Interviewer: The target is a sulfurtransferase from Gammaproteobacteria: MSKPPLYETPDKPVMADPSDPMSDLEEWSESRAHVLATEEGITLSDEHMALLHGLRELYRKNPHFHAREALECMEDRTAANGGKKHLYELFPKGPVRQACKIAGLPVPADAKNESFGSVM

The starting nanobody is: EVQLLESGGGLVQPGGSLRLSCAASGFTFSTHDMSWVRQAPGKGPEWVSGITATSYSKYYARSVKGRFTISRDNSKNTLYLQMNSLRAEDTAVYYCARLNPGSKRPFTLSGVVYRGQGTLVTVSS

Here is the predicted structure of the unmutated complex.
Amino acid sequence: MSKPPLYETPDKPVMADPSDPMSDLEEWSESRAHVLATEEGITLSDEHMALLHGLRELYRKNPHFHAREALECMEDRTAANGGKKHLYELFPKGPVRQACKIAGLPVPADAKNESFGSVM
Amino acid sequence: EVQLLESGGGLVQPGGSLRLSCAASGFTFSTHDMSWVRQAPGKGPEWVSGITATSYSKYYARSVKGRFTISRDNSKNTLYLQMNSLRAEDTAVYYCARLNPGSKRPFTLSGVVYRGQGTLVTVSS
């Protein structure tokens, strides 16, 4: 099914697609991601943004993904740039936790570790 | 200060084409979602099209989908609207608009925070 809300303004009544897992999320945009990133102390690059879109695609396919799945998704996309080590450079306080927050996604329960990370 | 300067409007016959440009300054253009809004004479404003900061997603009102194409060039701080197959009902002042990233509905009229002075498009035989 196409995404009719993406073709029309949200000012009009639009029927949400209840089978689309993205319909359960608050609206998200790249401008919104920059605001959320600032709250996390991160200045988003193009590489950050690509990872955020990748996580949103993962959520669409599996809205109950675990932290390991998210981490693997991100590691695959950064493999050429240093993989997991590079992810911690991009998201110093925890790649899965920070990236999910900035992507407007629920943080998987097994990724909520407020004590993990470094002060940069 | 935020500045949005639209250009490219003019008089065109039905079926014709125009390309609008919007030069942006006073903010980091590359991190902001943008829209085009129009206002026909004697009518309220109408949201036309929107584009995400990286051009990952593009959105169109039903009235213009398939005829209009939004784009941006972040290296030139410029937003564009290519308008094809123009109709008399497209006659309006067209505004470049910066969206409120805190809005729950950013690609709407209520999501607009700043707009330019506008550029007039007249479609008439």
């Amino acid at each position: 099914m196409s995404k009719p809300p993406l073709y029309e303004t949200p000012d009009k009544p639009v029927m949400a697609d209840p089978s689309d897992p993205m319909s359960d999320l608050e609206e998200w945009s790249e401008s919104r991601a920059h605001v959320l990133a600032t709250e996390e102390g991160i200045t988003l690059s193009d590489e950050h943004m690509a990872l955020l879109h990748g996580l949103r695609e993962l959520y669409r396919k599996n809205p109950h993904f675990h932290a390991r799945e998210a981490l693997e998704c991100m590691e695959d996309r950064t493999a050429a740039n240093g993989g997991k080590k590079h992810l911690y450079e991009l998201f110093p306080k925890g790649p899965v936790r920070q990236a999910c927050k900035i992507a407007g996604l629920p943080v998987p329960a097994d990724a909520k570790n407020e004590s993990f990370g470094s002060v940069m | 200060e935020v500045q949005l300067l639209e250009s490219g409007g003019g008089l065109v016959q039905p079926g014709g084409s125009l390309r609008l440009s919007c030069a942006a300054s006073g903010f980091t253009f590359s991190t902001h979602d943008m829209s085009w809004v129009r206002q026909a004479p004697g009518k309220g404003p109408e949201w036309v099209s929107g584009i995400t900061a990286t051009s990952y997603s593009k959105y169109y009102a039903r009235s213009v989908k398939g005829r209009f194409t939004i784009s941006r060039d972040n290296s030139k701080n410029t937003l564009y609207l290519q308008m094809n197959s123009l109709r008399a009902e497209d006659t309006a002042v067209y505004y470049c608009a910066r969206l409120n990233p805190g809005s729950k509905r950013p690609f709407t009229l209520s999501g607009v925070v700043y707009r330019g002075q506008g550029t007039l498009v007249t479609v008439s035989s």

Designer: Nothing here is measured; the structures and all effects on binding are a model's predictions.

Interviewer: With each chain numbered sequentially, what does Ser55→Ile/Gly102→His do in the binder's CDR2 and CDR3 loops?

Designer: The predicted effect is negative. Neither the starting design nor this mutant can be placed reliably on the target, so contacts cannot explain the difference. The starting design remains the parent, the best so far and the basis for comparison.

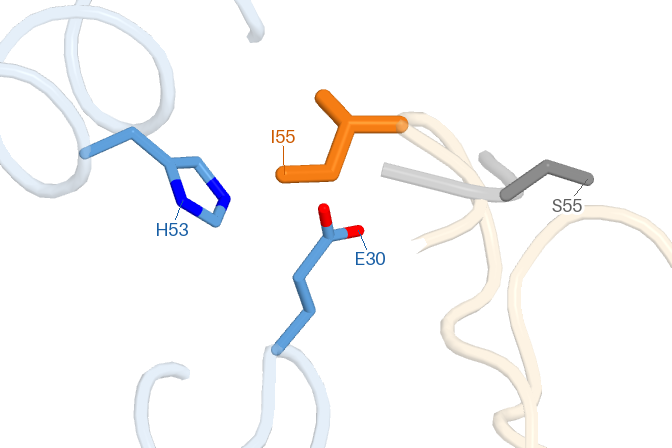
Ser55→Ile near target Glu30 and His53, with the old binder laid onto the new pose, the old side chain gray, the new one orange and target residues blue. Dashes in these pictures mark polar contacts in a single prediction; some don't hold up in repeat predictions, and the text doesn't count them.

Interviewer: What about Pro106→Phe, in CDR3?

Designer: It has a large positive predicted effect. Where the parent's placement is uncertain, the mutant has a defined one: Phe106 lies against target Glu27, Trp28, Ser29 and Arg32, and its backbone hydrogen-bonds to Glu27. Phenylalanine offers both a broad ring and the backbone NH that proline lacks, which may suit this stretch where a target loop enters a helix. This mutant becomes the parent.

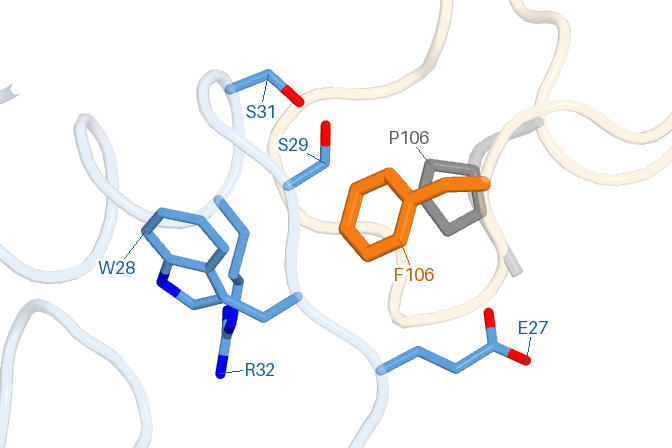
Pro106→Phe beside target Glu27, Trp28, Ser29 and Arg32.

Interviewer: And Gly102→Leu, in the same loop?

Designer: The predicted effect is positive. Leucine, like glycine, only grazes target Arg32 and Val35, but its neighbours' contacts change. The backbones of binder Pro101 and Ser103 gain hydrogen bonds to Arg32, and binder Arg105 settles against target Glu27. Binder Lys104 loses a salt bridge to target Glu26 but also escapes the like charge of Arg32. Replacing flexible glycine may favor a loop shape that fits around that arginine. Leu102 is carried forward.

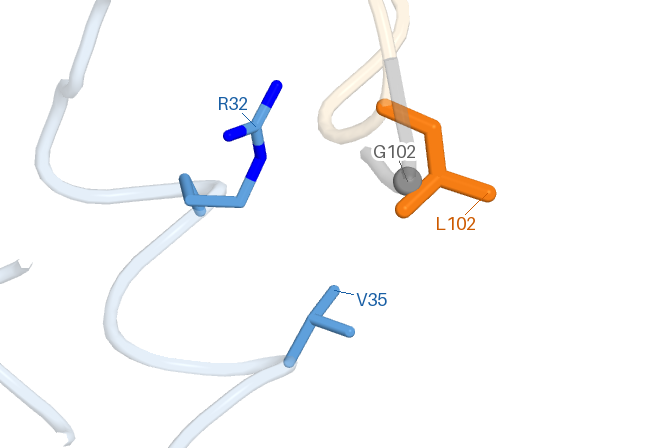
Gly102→Leu with target Arg32 and Val35.

Interviewer: How does Ala53→Ser/Phe107→Tyr fare, spanning CDR2 and CDR3?

Designer: Its predicted effect is negative, so the parent stays. Ser53 keeps alanine's backbone hydrogen bond to target Glu30 and adds one through its hydroxyl, while either ring at 107 just brushes target Ser29. The binder shifts, however. Its Asp33 trades a bond to Ser29 for bonds to target Glu30 and Ser31, its Thr52 loses a bond to Glu30, and its Arg105 no longer rests on target Glu27. Neither substitution can be blamed alone.

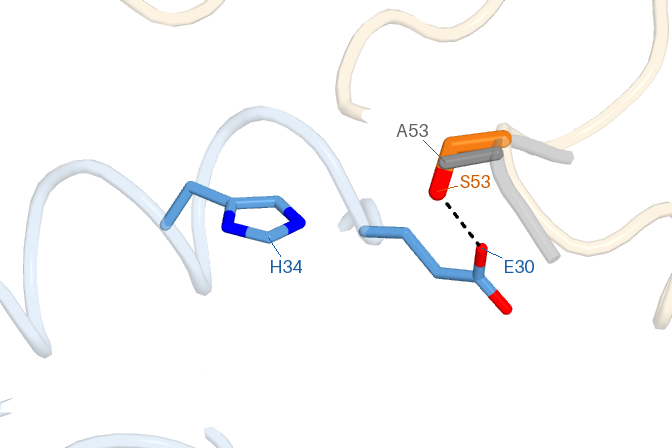
Ala53→Ser with target Glu30 and His34.

Interviewer: What happens with Ala53→Val/Val113→Asp?

Designer: Here the predicted effect is positive. Val53 retains the backbone bond to target Glu30 and now nestles against Glu30, Ser31 and His34 on the helix. Binder position 113, in CDR3, makes no lasting contact before or after. A branched, nonpolar group filling space beside the helix is a plausible cause, though the substitutions are not separated. Both pass into the new parent.

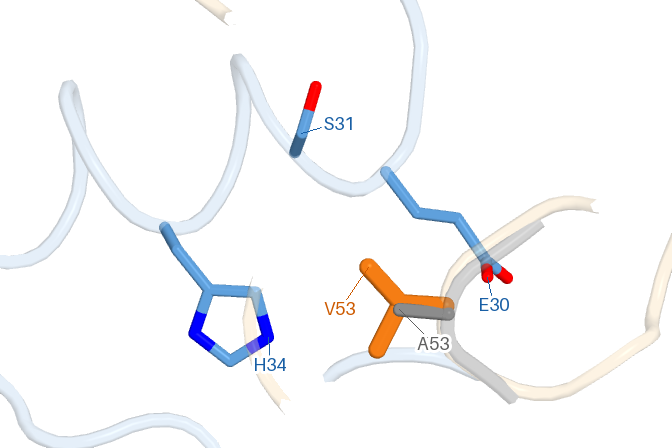
Ala53→Val with target Glu30, Ser31 and His34.

Interviewer: What does Pro101→Gln do in CDR3?

Designer: The prediction is a negative effect. Proline sits against target Ser31 and Val35, with its backbone bonded to Arg32. Glutamine preserves that bond and the Val35 contact but loses Ser31. The compact, rigid ring probably fits this helix face better than a flexible polar chain, and the parent keeps it.

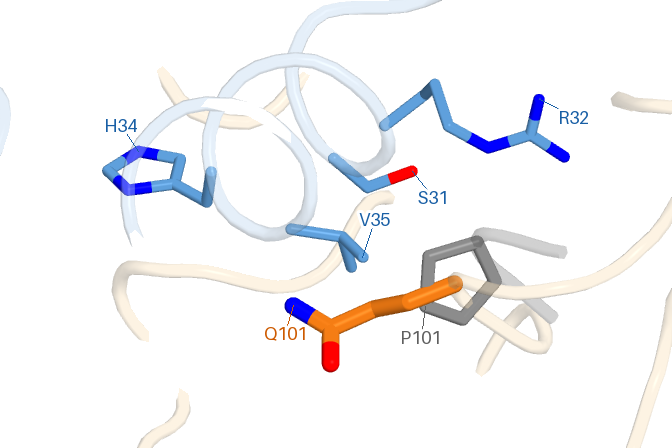
Pro101→Gln with target Ser31, Arg32, His34 and Val35.

Interviewer: And Pro101→Val/Leu109→Asp, both in CDR3?

Designer: The predicted effect is strongly negative. In the parent, Pro101 meets the target helix and Leu109 leans on target Tyr7; the mutant has no dependable placement. Losing proline's rigidity could matter, as could putting a charge where leucine meets an aromatic ring, but their shares are unknown.

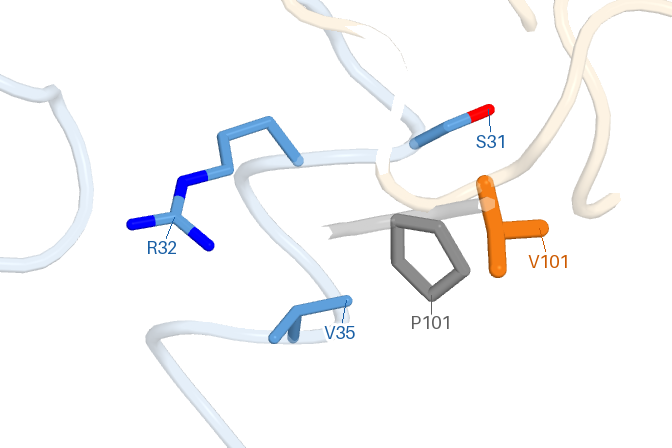
Pro101→Val with target Ser31, Arg32 and Val35.

Interviewer: What about Asp33→Tyr/Thr52→Asn, in CDR1 and CDR2?

Designer: That pair has a large negative predicted effect, and the binder's position becomes uncertain. The parent's Asp33 hydrogen-bonds to target Ser29 and Ser31, including the Ser31 backbone, while its Thr52 touches and bonds to target Glu30. A bulky tyrosine may crowd this polar cluster, and asparagine may bond with a different geometry. Neither is kept.

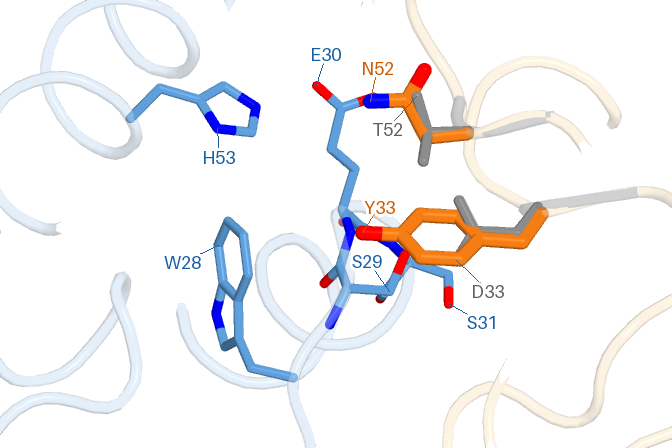
Asp33→Tyr/Thr52→Asn, with the mutant laid onto the parent's pose, near target Trp28, Ser29, Glu30 and Ser31.

Interviewer: How does Asp33→Glu compare with the parent?

Designer: Its predicted effect is strongly negative. Glutamate keeps the bonds to target Ser29 and Ser31 and, like aspartate, lies near the negative charge of target Glu30. But the binder moves, and CDR2 loses contacts: Val53 with target His34, Thr54 with target Met49, and Tyr56's hydrogen bond to target Glu57. The longer side chain seems to preserve its own bonds by displacing the neighbouring loop.

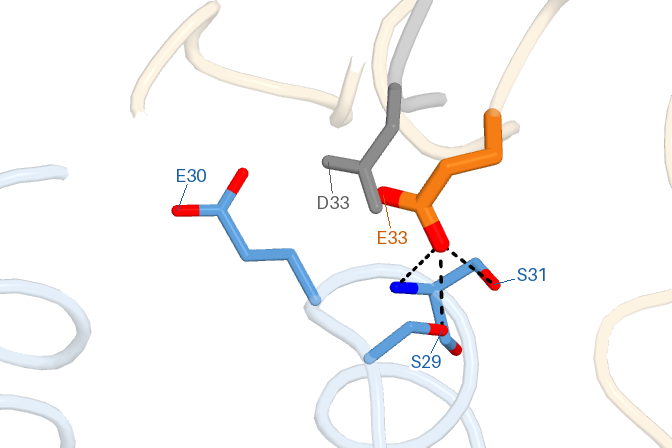
Asp33→Glu with target Ser29, Glu30 and Ser31.

Interviewer: What comes of Ser30→Asn/Phe107→Val, in the binder's CDR1 and CDR3?

Designer: A large negative effect is predicted. Binder position 30 only skims target His34 either way. Position 107 exchanges faint contacts with target Lys12 and Ser29 for faint ones with Leu6, Tyr7 and Pro10. Elsewhere, binder Thr54 leaves target Met49, Tyr56 loses its bond to target Glu57, and Leu102 loses the backbone bond it makes to target Arg32 in this parent. Phe107 might support the loop's shape, but the direct contacts do not explain the result.

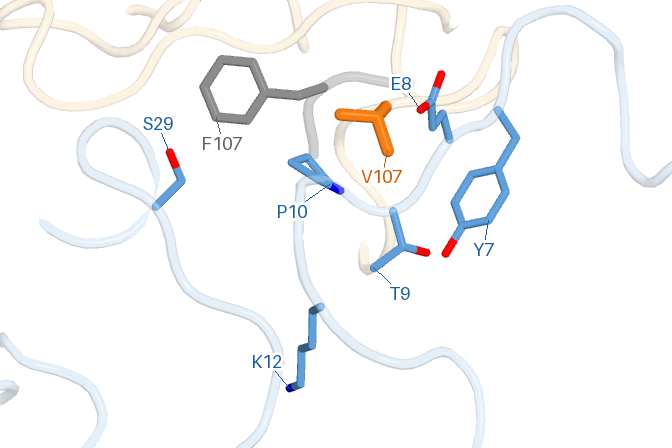
Phe107→Val with target Tyr7, Pro10, Lys12 and Ser29.

Interviewer: And His32→Tyr, in the binder's CDR1?

Designer: The predicted effect is about neutral. Both rings make only glancing contact with target Ser31, so there is apparently little to gain or lose by the exchange. The parent keeps histidine.

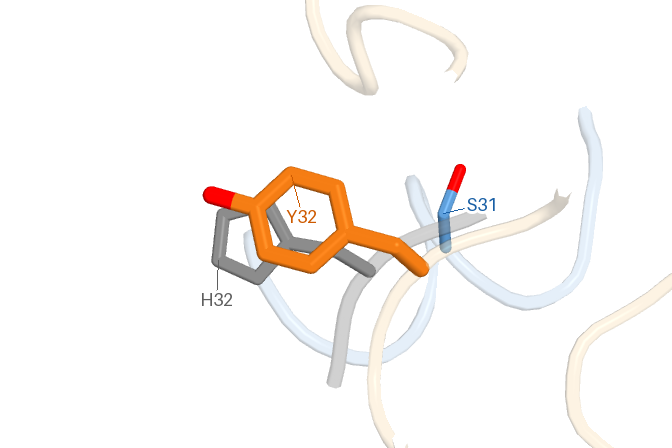
His32→Tyr with target Ser31.

Interviewer: What does Phe106→Lys do?

Designer: It has a strongly negative predicted effect. Lysine keeps the backbone bond to target Glu27 and still touches Glu27 and Ser29, but loses Trp28 and Arg32. The binder shifts, breaking the bonds from its Pro101 and Leu102 backbones to Arg32 and from its Tyr56 to target Glu57. A narrow chain probably cannot replace the ring's surface, and its positive charge may be unwelcome near the arginine.

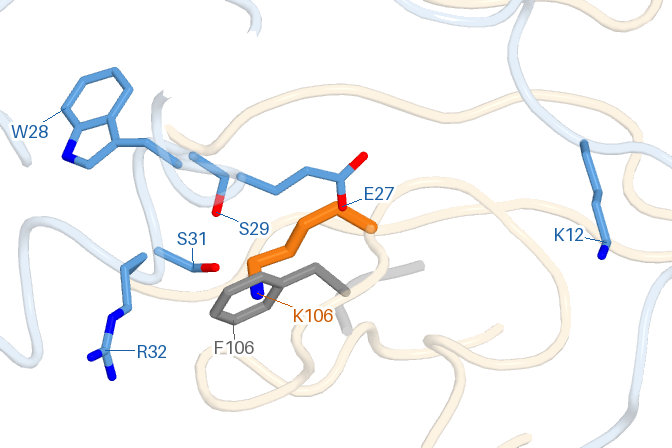
Phe106→Lys with target Glu27, Trp28, Ser29 and Arg32.

Interviewer: How about Thr52→Ser/Phe106→Pro?

Designer: The predicted effect is negative. Ser52 reproduces threonine's contact and hydrogen bond with target Glu30. Pro106 rests only on target Glu27, without the backbone bond, and as the binder shifts, its residues 101 to 103 lose their backbone bonds to target Arg32. That points toward proline, consistent with the earlier gain from replacing it, although serine may contribute.

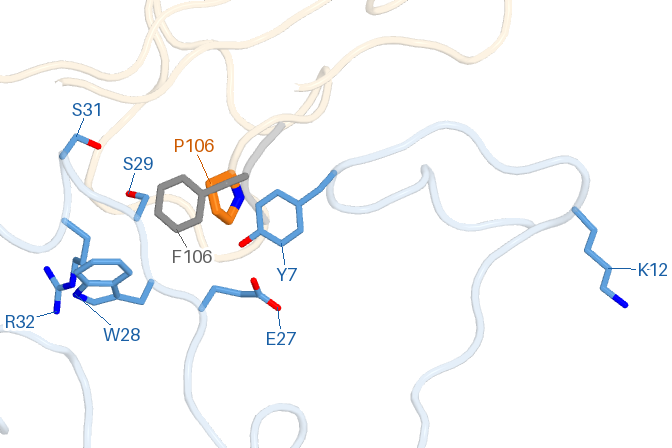
Phe106→Pro with target Glu27, Trp28, Ser29 and Arg32.

Interviewer: And Phe106→Tyr?

Designer: A negative effect is predicted. Tyrosine still covers target Glu27, Trp28 and Ser29, but gives up the Arg32 contact and the backbone bond to Glu27. Binder residues 101 to 103 also lose their backbone bonds to Arg32. An aromatic ring alone seems insufficient: the added hydroxyl may need room or a polar partner that this arrangement cannot supply.

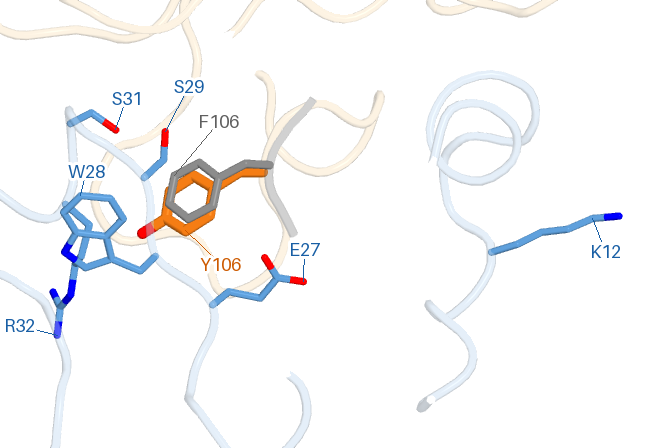
Phe106→Tyr with target Glu27, Trp28, Ser29 and Arg32.

Interviewer: What is the effect of Arg105→Leu, in CDR3?

Designer: It is predicted to be negative. Arginine only lightly touches target Glu27, and leucine has no persistent target contact. Binder Phe106 loses its backbone bond to Glu27, and binder Tyr56 its bond to target Glu57. Arginine's positive charge may help hold the loop near acidic Glu27 even without close contact. The parent stays.

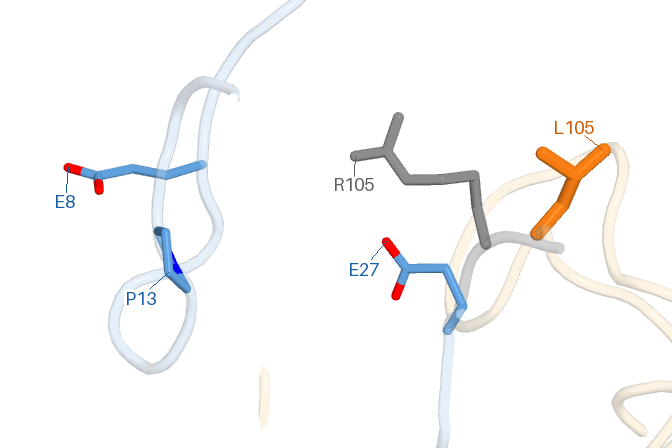
Arg105→Leu with target Glu8, Pro13 and Glu27.

Interviewer: Which design is best overall?

Designer: The parent carrying Ala53→Val/Gly102→Leu/Pro106→Phe/Val113→Asp. Relative to the start, the predicted effect is strongly positive, and its interface is modelled with confidence. Its sequence is: EVQLLESGGGLVQPGGSLRLSCAASGFTFSTHDMSWVRQAPGKGPEWVSGITVTSYSKYYARSVKGRFTISRDNSKNTLYLQMNSLRAEDTAVYYCARLNPLSKRFFTLSGVDYRGQGTLVTVSS

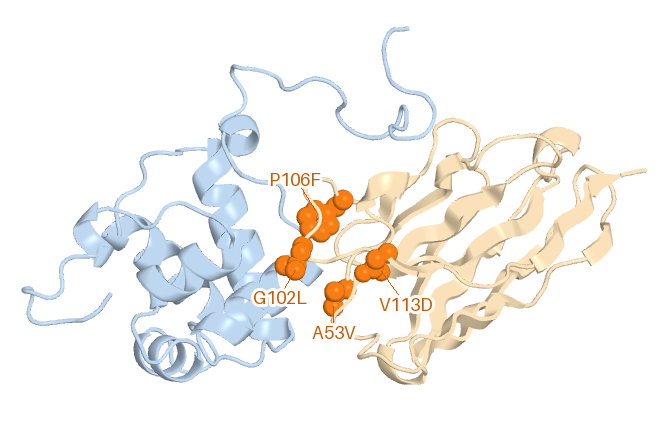
The whole final complex, with the target pale blue, the binder pale orange and the side chains that differ from the start as orange spheres.

Interviewer: What does this target want from a binder?

Designer: The predictions favor a close fit along target Glu27 to Val35. In CDR3, that means phenylalanine at 106, proline at 101 and leucine over glycine at 102, with the backbone of 101 to 103 bonding to target Arg32. Binder Arg105 is preferred to leucine despite its light contact.

In the binder's other loops, they favor a short aspartate at 33 for target Ser29 and Ser31, small hydroxyl-bearing residues at 52 and 54 for target Glu30, and probably valine at 53 against the helix. Binder Tyr56 extends the interface to target His53 and Glu57, and binder Leu109 to target Tyr7, though neither is varied alone.

They disfavor lysine, tyrosine or proline at 106, longer side chains at 33, and the replacements tried for Pro101. Even an extra methylene or hydroxyl can cost predicted contacts elsewhere, so each substitution is best judged across the whole interface.